Q: The target is the bacterial Clp protease adapter protein ClpS: MAVETIQRPATSTVRKPAPRYRVLLHNDDFNSMEHVVESLLKVVPSLTTPQAVDIMMQAHTSGVAVVIICALEHAEFYCEGLQSKGLTSSIEPEE

The starting antibody Fv is: VH: QVQLQQSGPRLVRPSQTLSLTCAISGDSVSNRDAKWSWIRQSPSRGLEWLGRTYYHTRWDNDYAVSVKSRITVNPDTSRNQFTLQLNSVTPEDTALYYCARSYSSSEVGSSSFEYWGQGTLVTVSS VL: QSALTQPASVSGSPGQSITISCTGTSSVEINAIFLSWYQQHPDKAPKVLLYEVSKRASGVSSRFSGSKSGNTASLTISGLQAEDQADYHCSSYGQGVSLVFGGGTKLTVL

Structure prediction before any mutation:
């Protein structure tokens, strides 16, 4: 699975919304559905159980799902958290 | 066949720590497809899941919000067991305590509590 | 704290069918992946009957069946027998990674 390198936003004096990044979950055949959902809920506590189930099902059926869209630092934190649970995760710029 | 054997004191004074042990035979506490939980039961609250420990890619824990500030569940791989520690107990912690294993894998899919310990009635009283 | 809602008791006669409901709340939405049913006889640990709504655990009679519609799950016991007299509990996920049990239903076989 190719991992896309995310460029950090440059330090800016301009008042604009921070660039946003997608946190992706990729399908895998090594983790149970229960483990995937529990890991999503643990790592990204803003998700509800129905949202986590939908994300898991989308990754299973489509090969990839968007977990959350957020600022770079949060996206890196979530991606690393999901990887620490044995899941395959990456981030990419929303734009 | 998996068996879970509980041990620990049955009487604990308020403000002290409740400690219970669950010894495992027929499986390993580090089985990546298993999660090891403590569940308690009382007439007023019914069955309550308290927390768990498990090894999937690393050791992790999950705790119920109601007890998160007071609970620790630890594995002991050398003795093939796991423990409950519940700090600062009150009479409301009086309950029948169970350990239990839930199991799921990408191949099997089950995540129900199939194996339970025998239960330990713990009374918290002055 | 919200829990899964079950009737406190149900009763039936040998040979009849009975149904036990389990209804989630606005904060505890029942999800099929995590929905299980347990049987508990007096002075015994719970024993899993069904998981994932309707899948029977090993050794469980086909007299036990399950369904779910919206936020309500149902356990049906057909051909009721004396040994079915027990407490029955549903379980699902609450918020986060917290498992939640229903309050339990006492089944009396008359």
């Amino acid at each position: 699975m190719a991992v896309e390198t995310i460029q950090r936003p440059a330090t800016s004096t301009v008042r604009k919304p921070a660039p946003r990044y997608r946190v992706l979950l990729h399908n895998d055949d090594f983790n149970s559905m229960e483990h995937v959902v529990e890991s999503l809920l643990k790592v990204v506590p803003s998700l509800t159980t129905p949202q986590a189930v939908d994300i898991m099902m989308q990754a299973h059926t489509s090969g990839v799902a968007v977990v959350i869209i957020c600022a770079l630092e949060h996206a890196e934190f979530y991606c690393e958290g999901l990887q620490s649970k044995g899941l395959t995760s990456s981030i990419e710029p929303e734009e | 066949q998996v068996q879970l054997q509980q041990s620990g004191p049955r009487l604990v004074r308020p403000s002290q720590t409740l400690s219970l042990t669950c010894a495992i035979s027929g499986d390993s506490v580090s089985n990546r497809d298993a999660k090891w939980s403590w569940i308690r039961q009382s007439p007023s609250r019914g069955l309550e899941w308290l927390g768990r420990t498990y090894y999937h890619t690393r050791w992790d824990n999950d705790y119920a919000v109601s007890v998160k500030s007071r609970i620790t569940v630890n594995p002991d791989t050398s003795r093939n067991q796991f423990t409950l520690q519940l700090n600062s107990v009150t009479p409301e912690d009086t309950a029948l305590y169970y350990c239990a294993r839930s199991y799921s894998s990408s191949e099997v899919g089950s995540s129900s509590f199939e194996y339970w310990g025998q239960g330990t009635l713990v009374t918290v009283s002055s | 704290q919200s829990a899964l809602t079950q009737p406190a008791s149900v009763s039936g006669s040998p040979g009849q069918s009975i149904t036990i409901s389990c209804t989630g709340t606005s904060s505890v939405e029942i999800n099929a992946i995590f929905l299980s049913w347990y049987q508990q006889h007096p002075d015994k640990a719970p024993k899993v009957l069904l998981y994932e709504v309707s899948k029977r655990a090993s050794g469980v009679s086909s007299r036990f069946s399950g369904s779910k519609s919206g936020n309500t799950a149902s356990l049906t016991i057909s051909g009721l027998q004396a040994e079915d007299q027990a407490d029955y509990h549903c379980s699902s996920y609450g918020q986060g990674v917290s498992l939640v049990f229903g309050g339990g239903t006492k089944l009396t076989v008359l």

All structures and binding effects here are computed predictions, not measurements.

Numbering sequentially along each chain, heavy (HC) and light (LC), HC Ser110 just grazes target Glu34. Does HC S110T leave binding intact?

A: Yes, predicted binding is essentially untouched. Threonine rests more fully against Glu34, but the starting design remains the current lead.

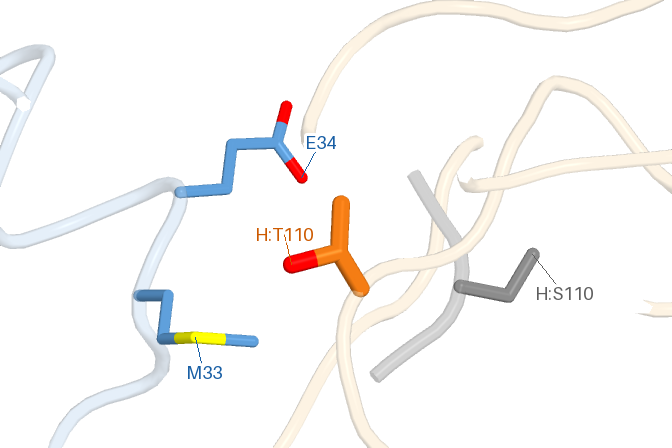
HC S110T beside target Met33 and Glu34, with the old side chain gray, the new one orange and target residues blue. The close-ups each come from a single predicted structure, whose polar contacts are dashed; the text counts only contacts that most of the models share.

Q: LC Asn31 lies against target Val53. Does LC N31E make the antibody less effective?

A: No, it is predicted to bind better, and becomes the current lead. Glutamate touches target Thr49 and Pro50 as well as Val53, so its longer reach may help.

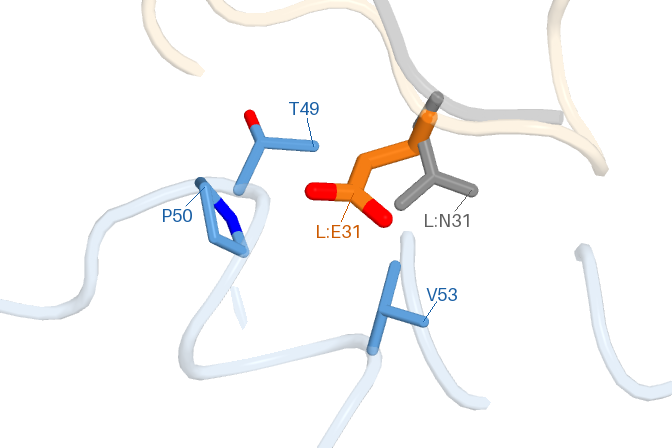
LC N31E with target Thr49, Pro50 and Val53.

Q: In CDR-H3, HC Ser106 hydrogen-bonds to the backbone of target Asp29, while HC Ser112 makes no lasting contact. Is the variant combining HC S106P and S112G better, worse or the same?

A: Better in the predictions, so both carry forward. Proline trades the hydrogen bond for contact with target Phe30, Asn31 and Ser32, and HC Ser110 gains a hydrogen bond to target Glu34. HC Gly112 stays clear of the target, and LC Glu31 leaves target Pro50. Proline's ring may suit this target loop, but neither mutation can be credited alone.

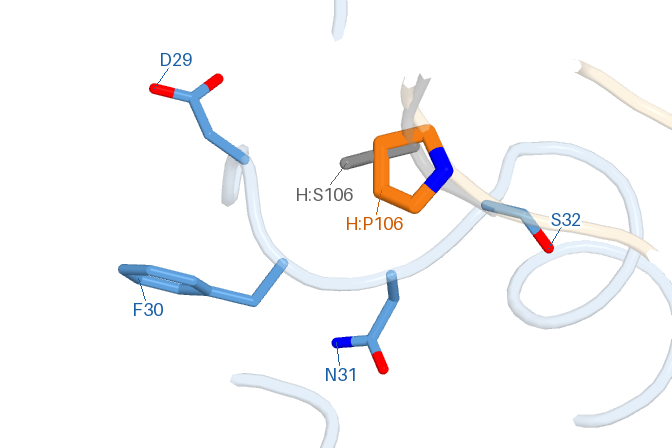
HC S106P with target Asp29, Phe30, Asn31 and Ser32.

Q: LC Ile33 sits against target Val37. Would LC I33L make the binder better?

A: Probably not; predicted binding looks unchanged, so isoleucine stays. Leucine keeps Val37 and adds target Met33, suggesting either hydrophobic shape fits.

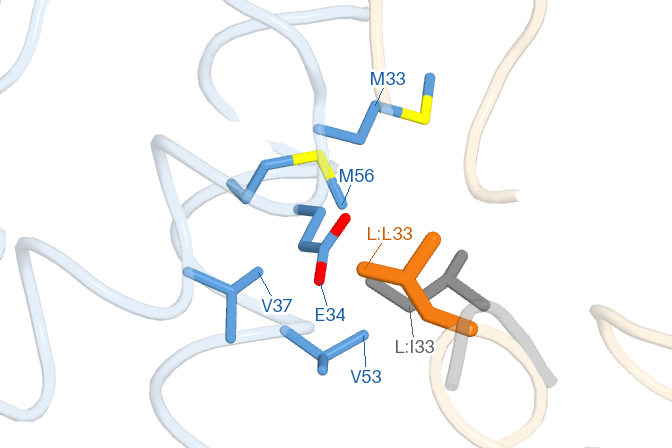
LC I33L with target Met33 and Val37.

Q: HC His56 hydrogen-bonds to target Asn31 and leans on target His35. Would HC H56K bind any differently from the current lead?

A: Yes, far more weakly, as modelled. Lysine still touches His35 but loses the bond to Asn31, and CDR-H3 sheds some packing. A flexible, charged chain seems a poor substitute for the polar ring.

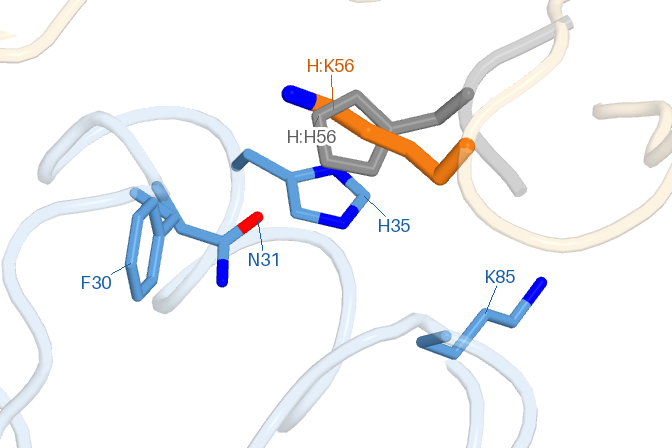
HC H56K with target Asn31, His35 and Lys85.

Q: LC Glu31 now rests on target Val53. Would LC E31H help or hurt?

A: It is predicted to hurt. Histidine keeps that contact, though LC Phe34 loses target Thr49. The contacts at the mutated position don't explain the drop.

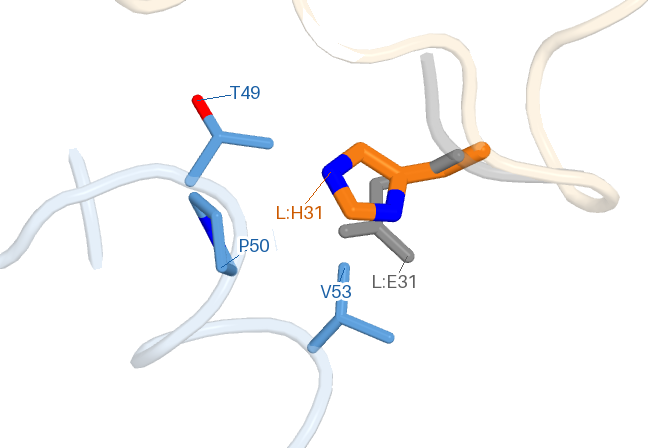
LC E31H with target Thr49, Pro50 and Val53.

Q: HC Ser104 hydrogen-bonds to target Ser32 and Glu34. Does HC S104H leave binding intact?

A: No, it impairs predicted binding. Histidine loses both bonds and only brushes those residues, probably because its ring cannot sit where the small hydroxyl does.

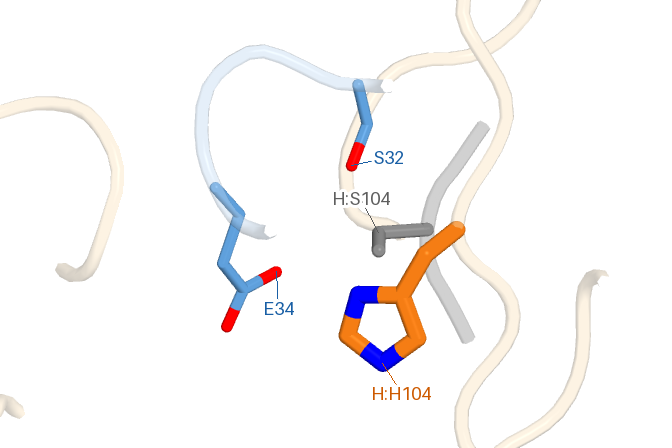
HC S104H with target Ser32 and Glu34.

Q: Does HC H56T, replacing the histidine that meets target Asn31 and His35, make the antibody less effective?

A: Yes, computed binding is weaker. Like lysine, threonine keeps the His35 contact without bonding to Asn31, which suggests that histidine's hydrogen bond matters.

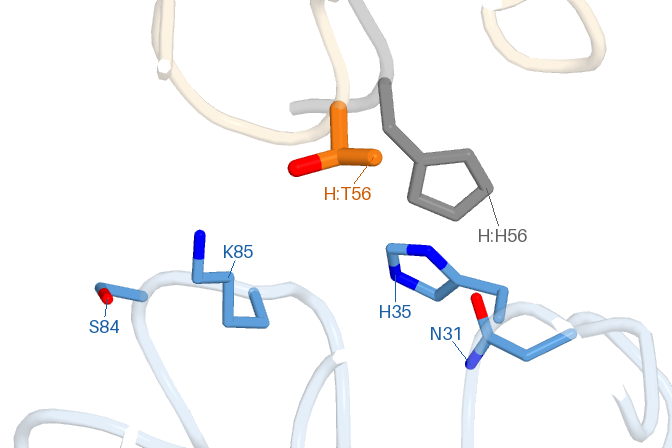
HC H56T with target Asn31 and His35.

Q: HC Thr57 hydrogen-bonds to the backbone of target Ser84. Is HC T57R better, worse or the same as the current lead?

A: About the same in the predictions, so threonine stays. Arginine gives up the bond and lies against target Gly86. New salt bridges elsewhere, to target Glu34 and Lys42, may compensate.

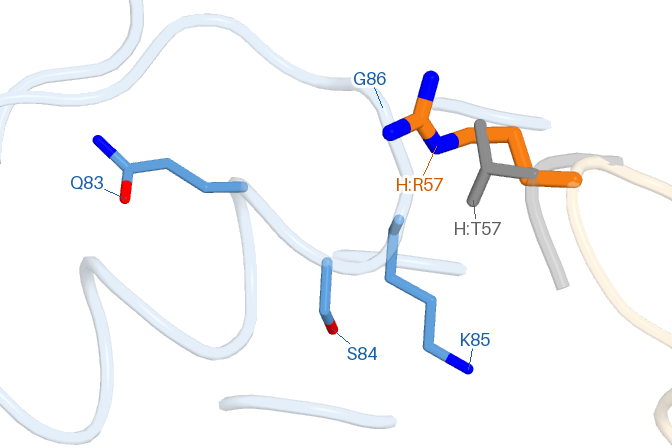
HC T57R with target Ser84, Lys85 and Gly86.

Q: LC Val97, in CDR-L3, touches target Glu38, Leu41 and Lys42. Would LC V97P improve the binder?

A: Probably not; modelled binding looks unchanged, and the mutation is set aside. Proline keeps only Lys42, while LC Tyr93 picks up Leu41, so valine's contacts seem dispensable.

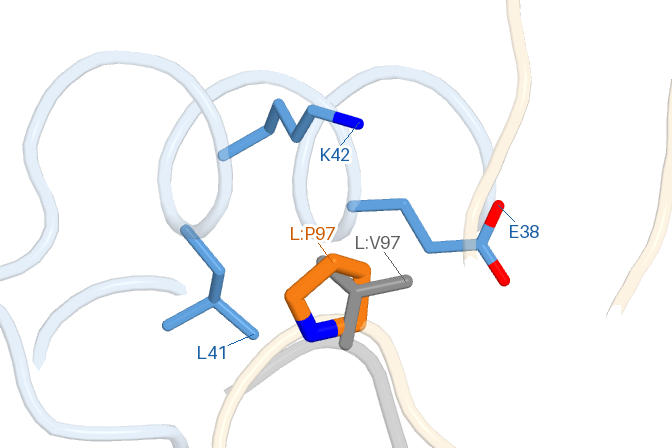
LC V97P with target Glu38, Leu41 and Lys42.

Q: LC Leu99 has no consistent contact with the target. Would LC L99W bind any differently?

A: Yes, more strongly by prediction, making it the current lead. Tryptophan only skims target Glu34 and Glu38. LC Tyr93 gains target Leu41, while HC Ser104 loses its bond to Glu34. The large ring may support neighbouring side chains, but its own contacts explain little.

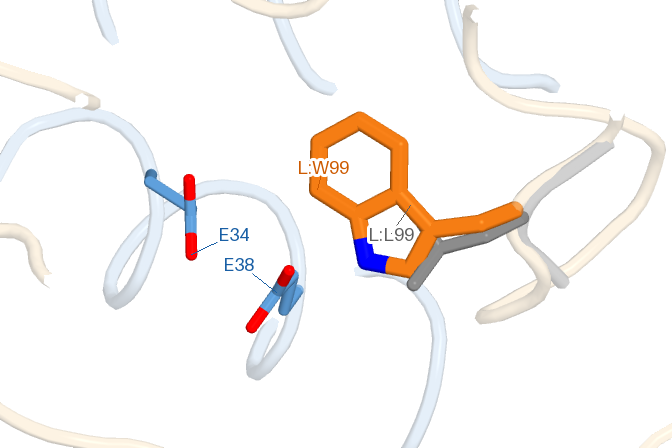
LC L99W with target Glu34 and Glu38.

Q: HC Ser110 now hydrogen-bonds to target Glu34. Would HC S110T help or hurt in this setting?

A: It is expected to hurt. Threonine touches Glu34 without the hydrogen bond, and several other contacts shift. The starting design has no such bond to lose, which may be why the same mutation is neutral there.

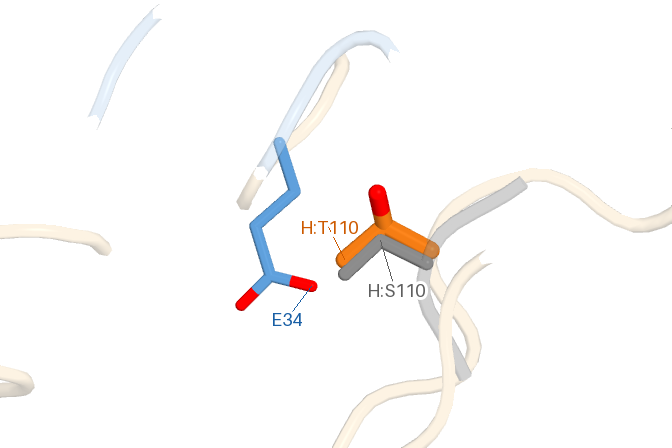
HC S110T with target Glu34.

Q: LC Val97 still meets target Glu38, Leu41 and Lys42. Does LC V97A leave binding intact?

A: Yes, and predicted binding improves, so this becomes the current lead. Alanine makes no stable contact, and LC Tyr93 loses its hydrogen bond to Glu38. However, LC Trp99 settles against target Glu34, and HC Lys35 bonds to target His35. A smaller side chain may let the surrounding residues seat better.

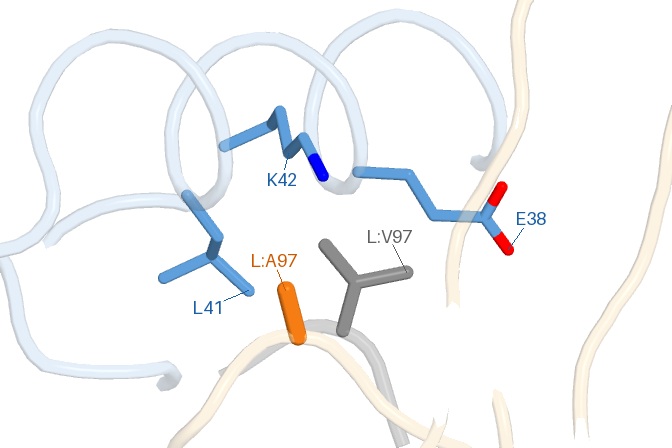
LC V97A with target Glu38, Leu41 and Lys42.

Q: HC Arg32 hydrogen-bonds to the backbone of target Phe30, and HC Pro106 lies along target Phe30, Asn31 and Ser32. Do HC R32Y and P106N together make the antibody less effective?

A: Yes, less effective as modelled. Tyrosine merely grazes Phe30 and Asn31, while asparagine swaps proline's packing for a backbone bond to target Asp29. Either loss could be responsible, since the mutations come together.

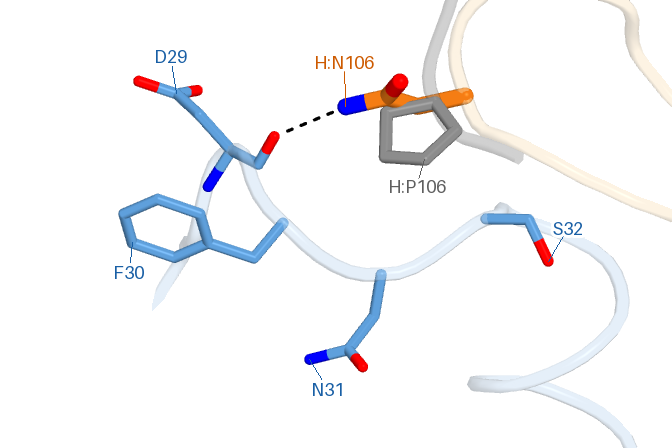
HC P106N with target Asp29, Phe30, Asn31 and Ser32.

Q: HC Arg52 forms a salt bridge with target Glu38. Is HC R52Q better, worse or the same?

A: Worse, the predictions say. Glutamine hydrogen-bonds to Glu38 but brings no charge, and HC Asp62 now sits close to that glutamate. Arginine probably both anchors Glu38 and offsets repulsion between the acids.

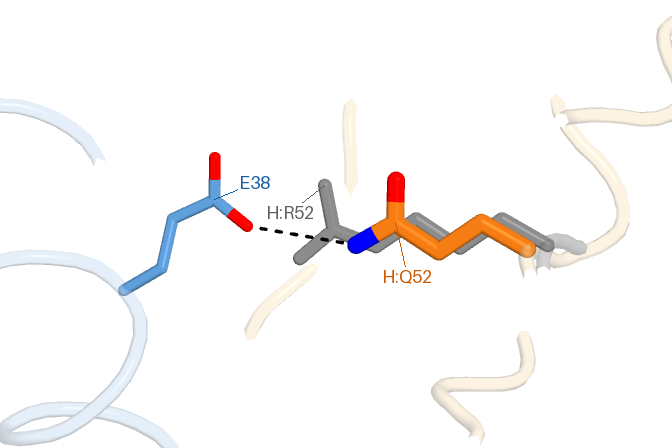
HC R52Q with target Glu38.

Q: HC Thr57 bonds to the backbone of target Ser84 and now touches target Gly86. Would HC T57W make the binder better?

A: Probably not; predicted binding looks worse. Tryptophan keeps Gly86 but loses the bond, and HC Arg32 loses its own to target Phe30. Arginine at position 57 also drops the Ser84 bond without penalty, so the difference may be tryptophan's bulk or the lack of compensating contacts.

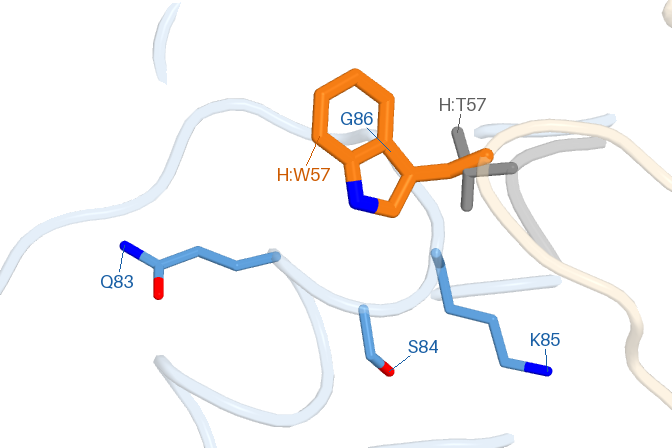
HC T57W with target Ser84, Lys85 and Gly86.

Q: Which variant ranks highest overall?

A: The one carrying HC S106P and S112G with LC N31E, V97A and L99W. It is predicted to bind far better than the start, with a confidently modelled interface: VH: QVQLQQSGPRLVRPSQTLSLTCAISGDSVSNRDAKWSWIRQSPSRGLEWLGRTYYHTRWDNDYAVSVKSRITVNPDTSRNQFTLQLNSVTPEDTALYYCARSYSSPEVGSSGFEYWGQGTLVTVSS VL: QSALTQPASVSGSPGQSITISCTGTSSVEIEAIFLSWYQQHPDKAPKVLLYEVSKRASGVSSRFSGSKSGNTASLTISGLQAEDQADYHCSSYGQGASWVFGGGTKLTVL

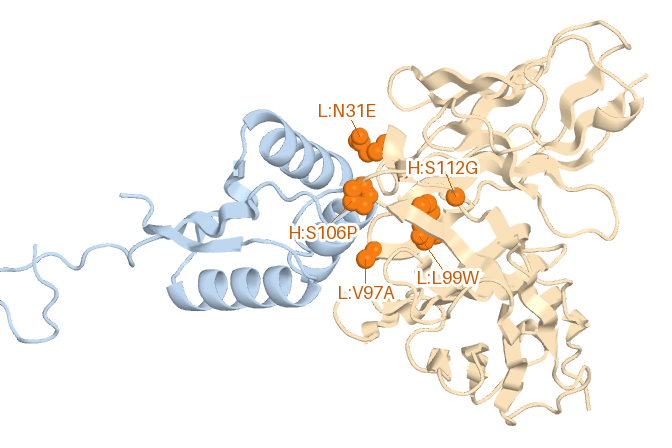
The final complex, with the target pale blue, the binder pale orange and side chains that differ from the start as orange spheres.

Q: What does ClpS want from a binder?

A: The predictions favor complementary charges: HC Lys35 and Arg52 on target Glu38, and HC Asp60 and Asp62 on target Lys85 and Lys42, respectively. They favor histidine at HC 56 for target Asn31 and His35, and small serines at HC 104 and 110 for target Ser32 and Glu34. HC Arg32 and Pro106 hold the target's Phe30 loop, though their value is inferred from paired mutations.

The light chain mainly supplies packing, with LC Ile33, Phe34 and Tyr93 along the target helix around Val37. Here the predictions prefer glutamate at LC 31, a small alanine at LC 97 and a large tryptophan at LC 99. They disfavor neutralizing HC Arg52, replacing HC His56, enlarging the hydrogen-bonded serines or putting tryptophan at HC 57.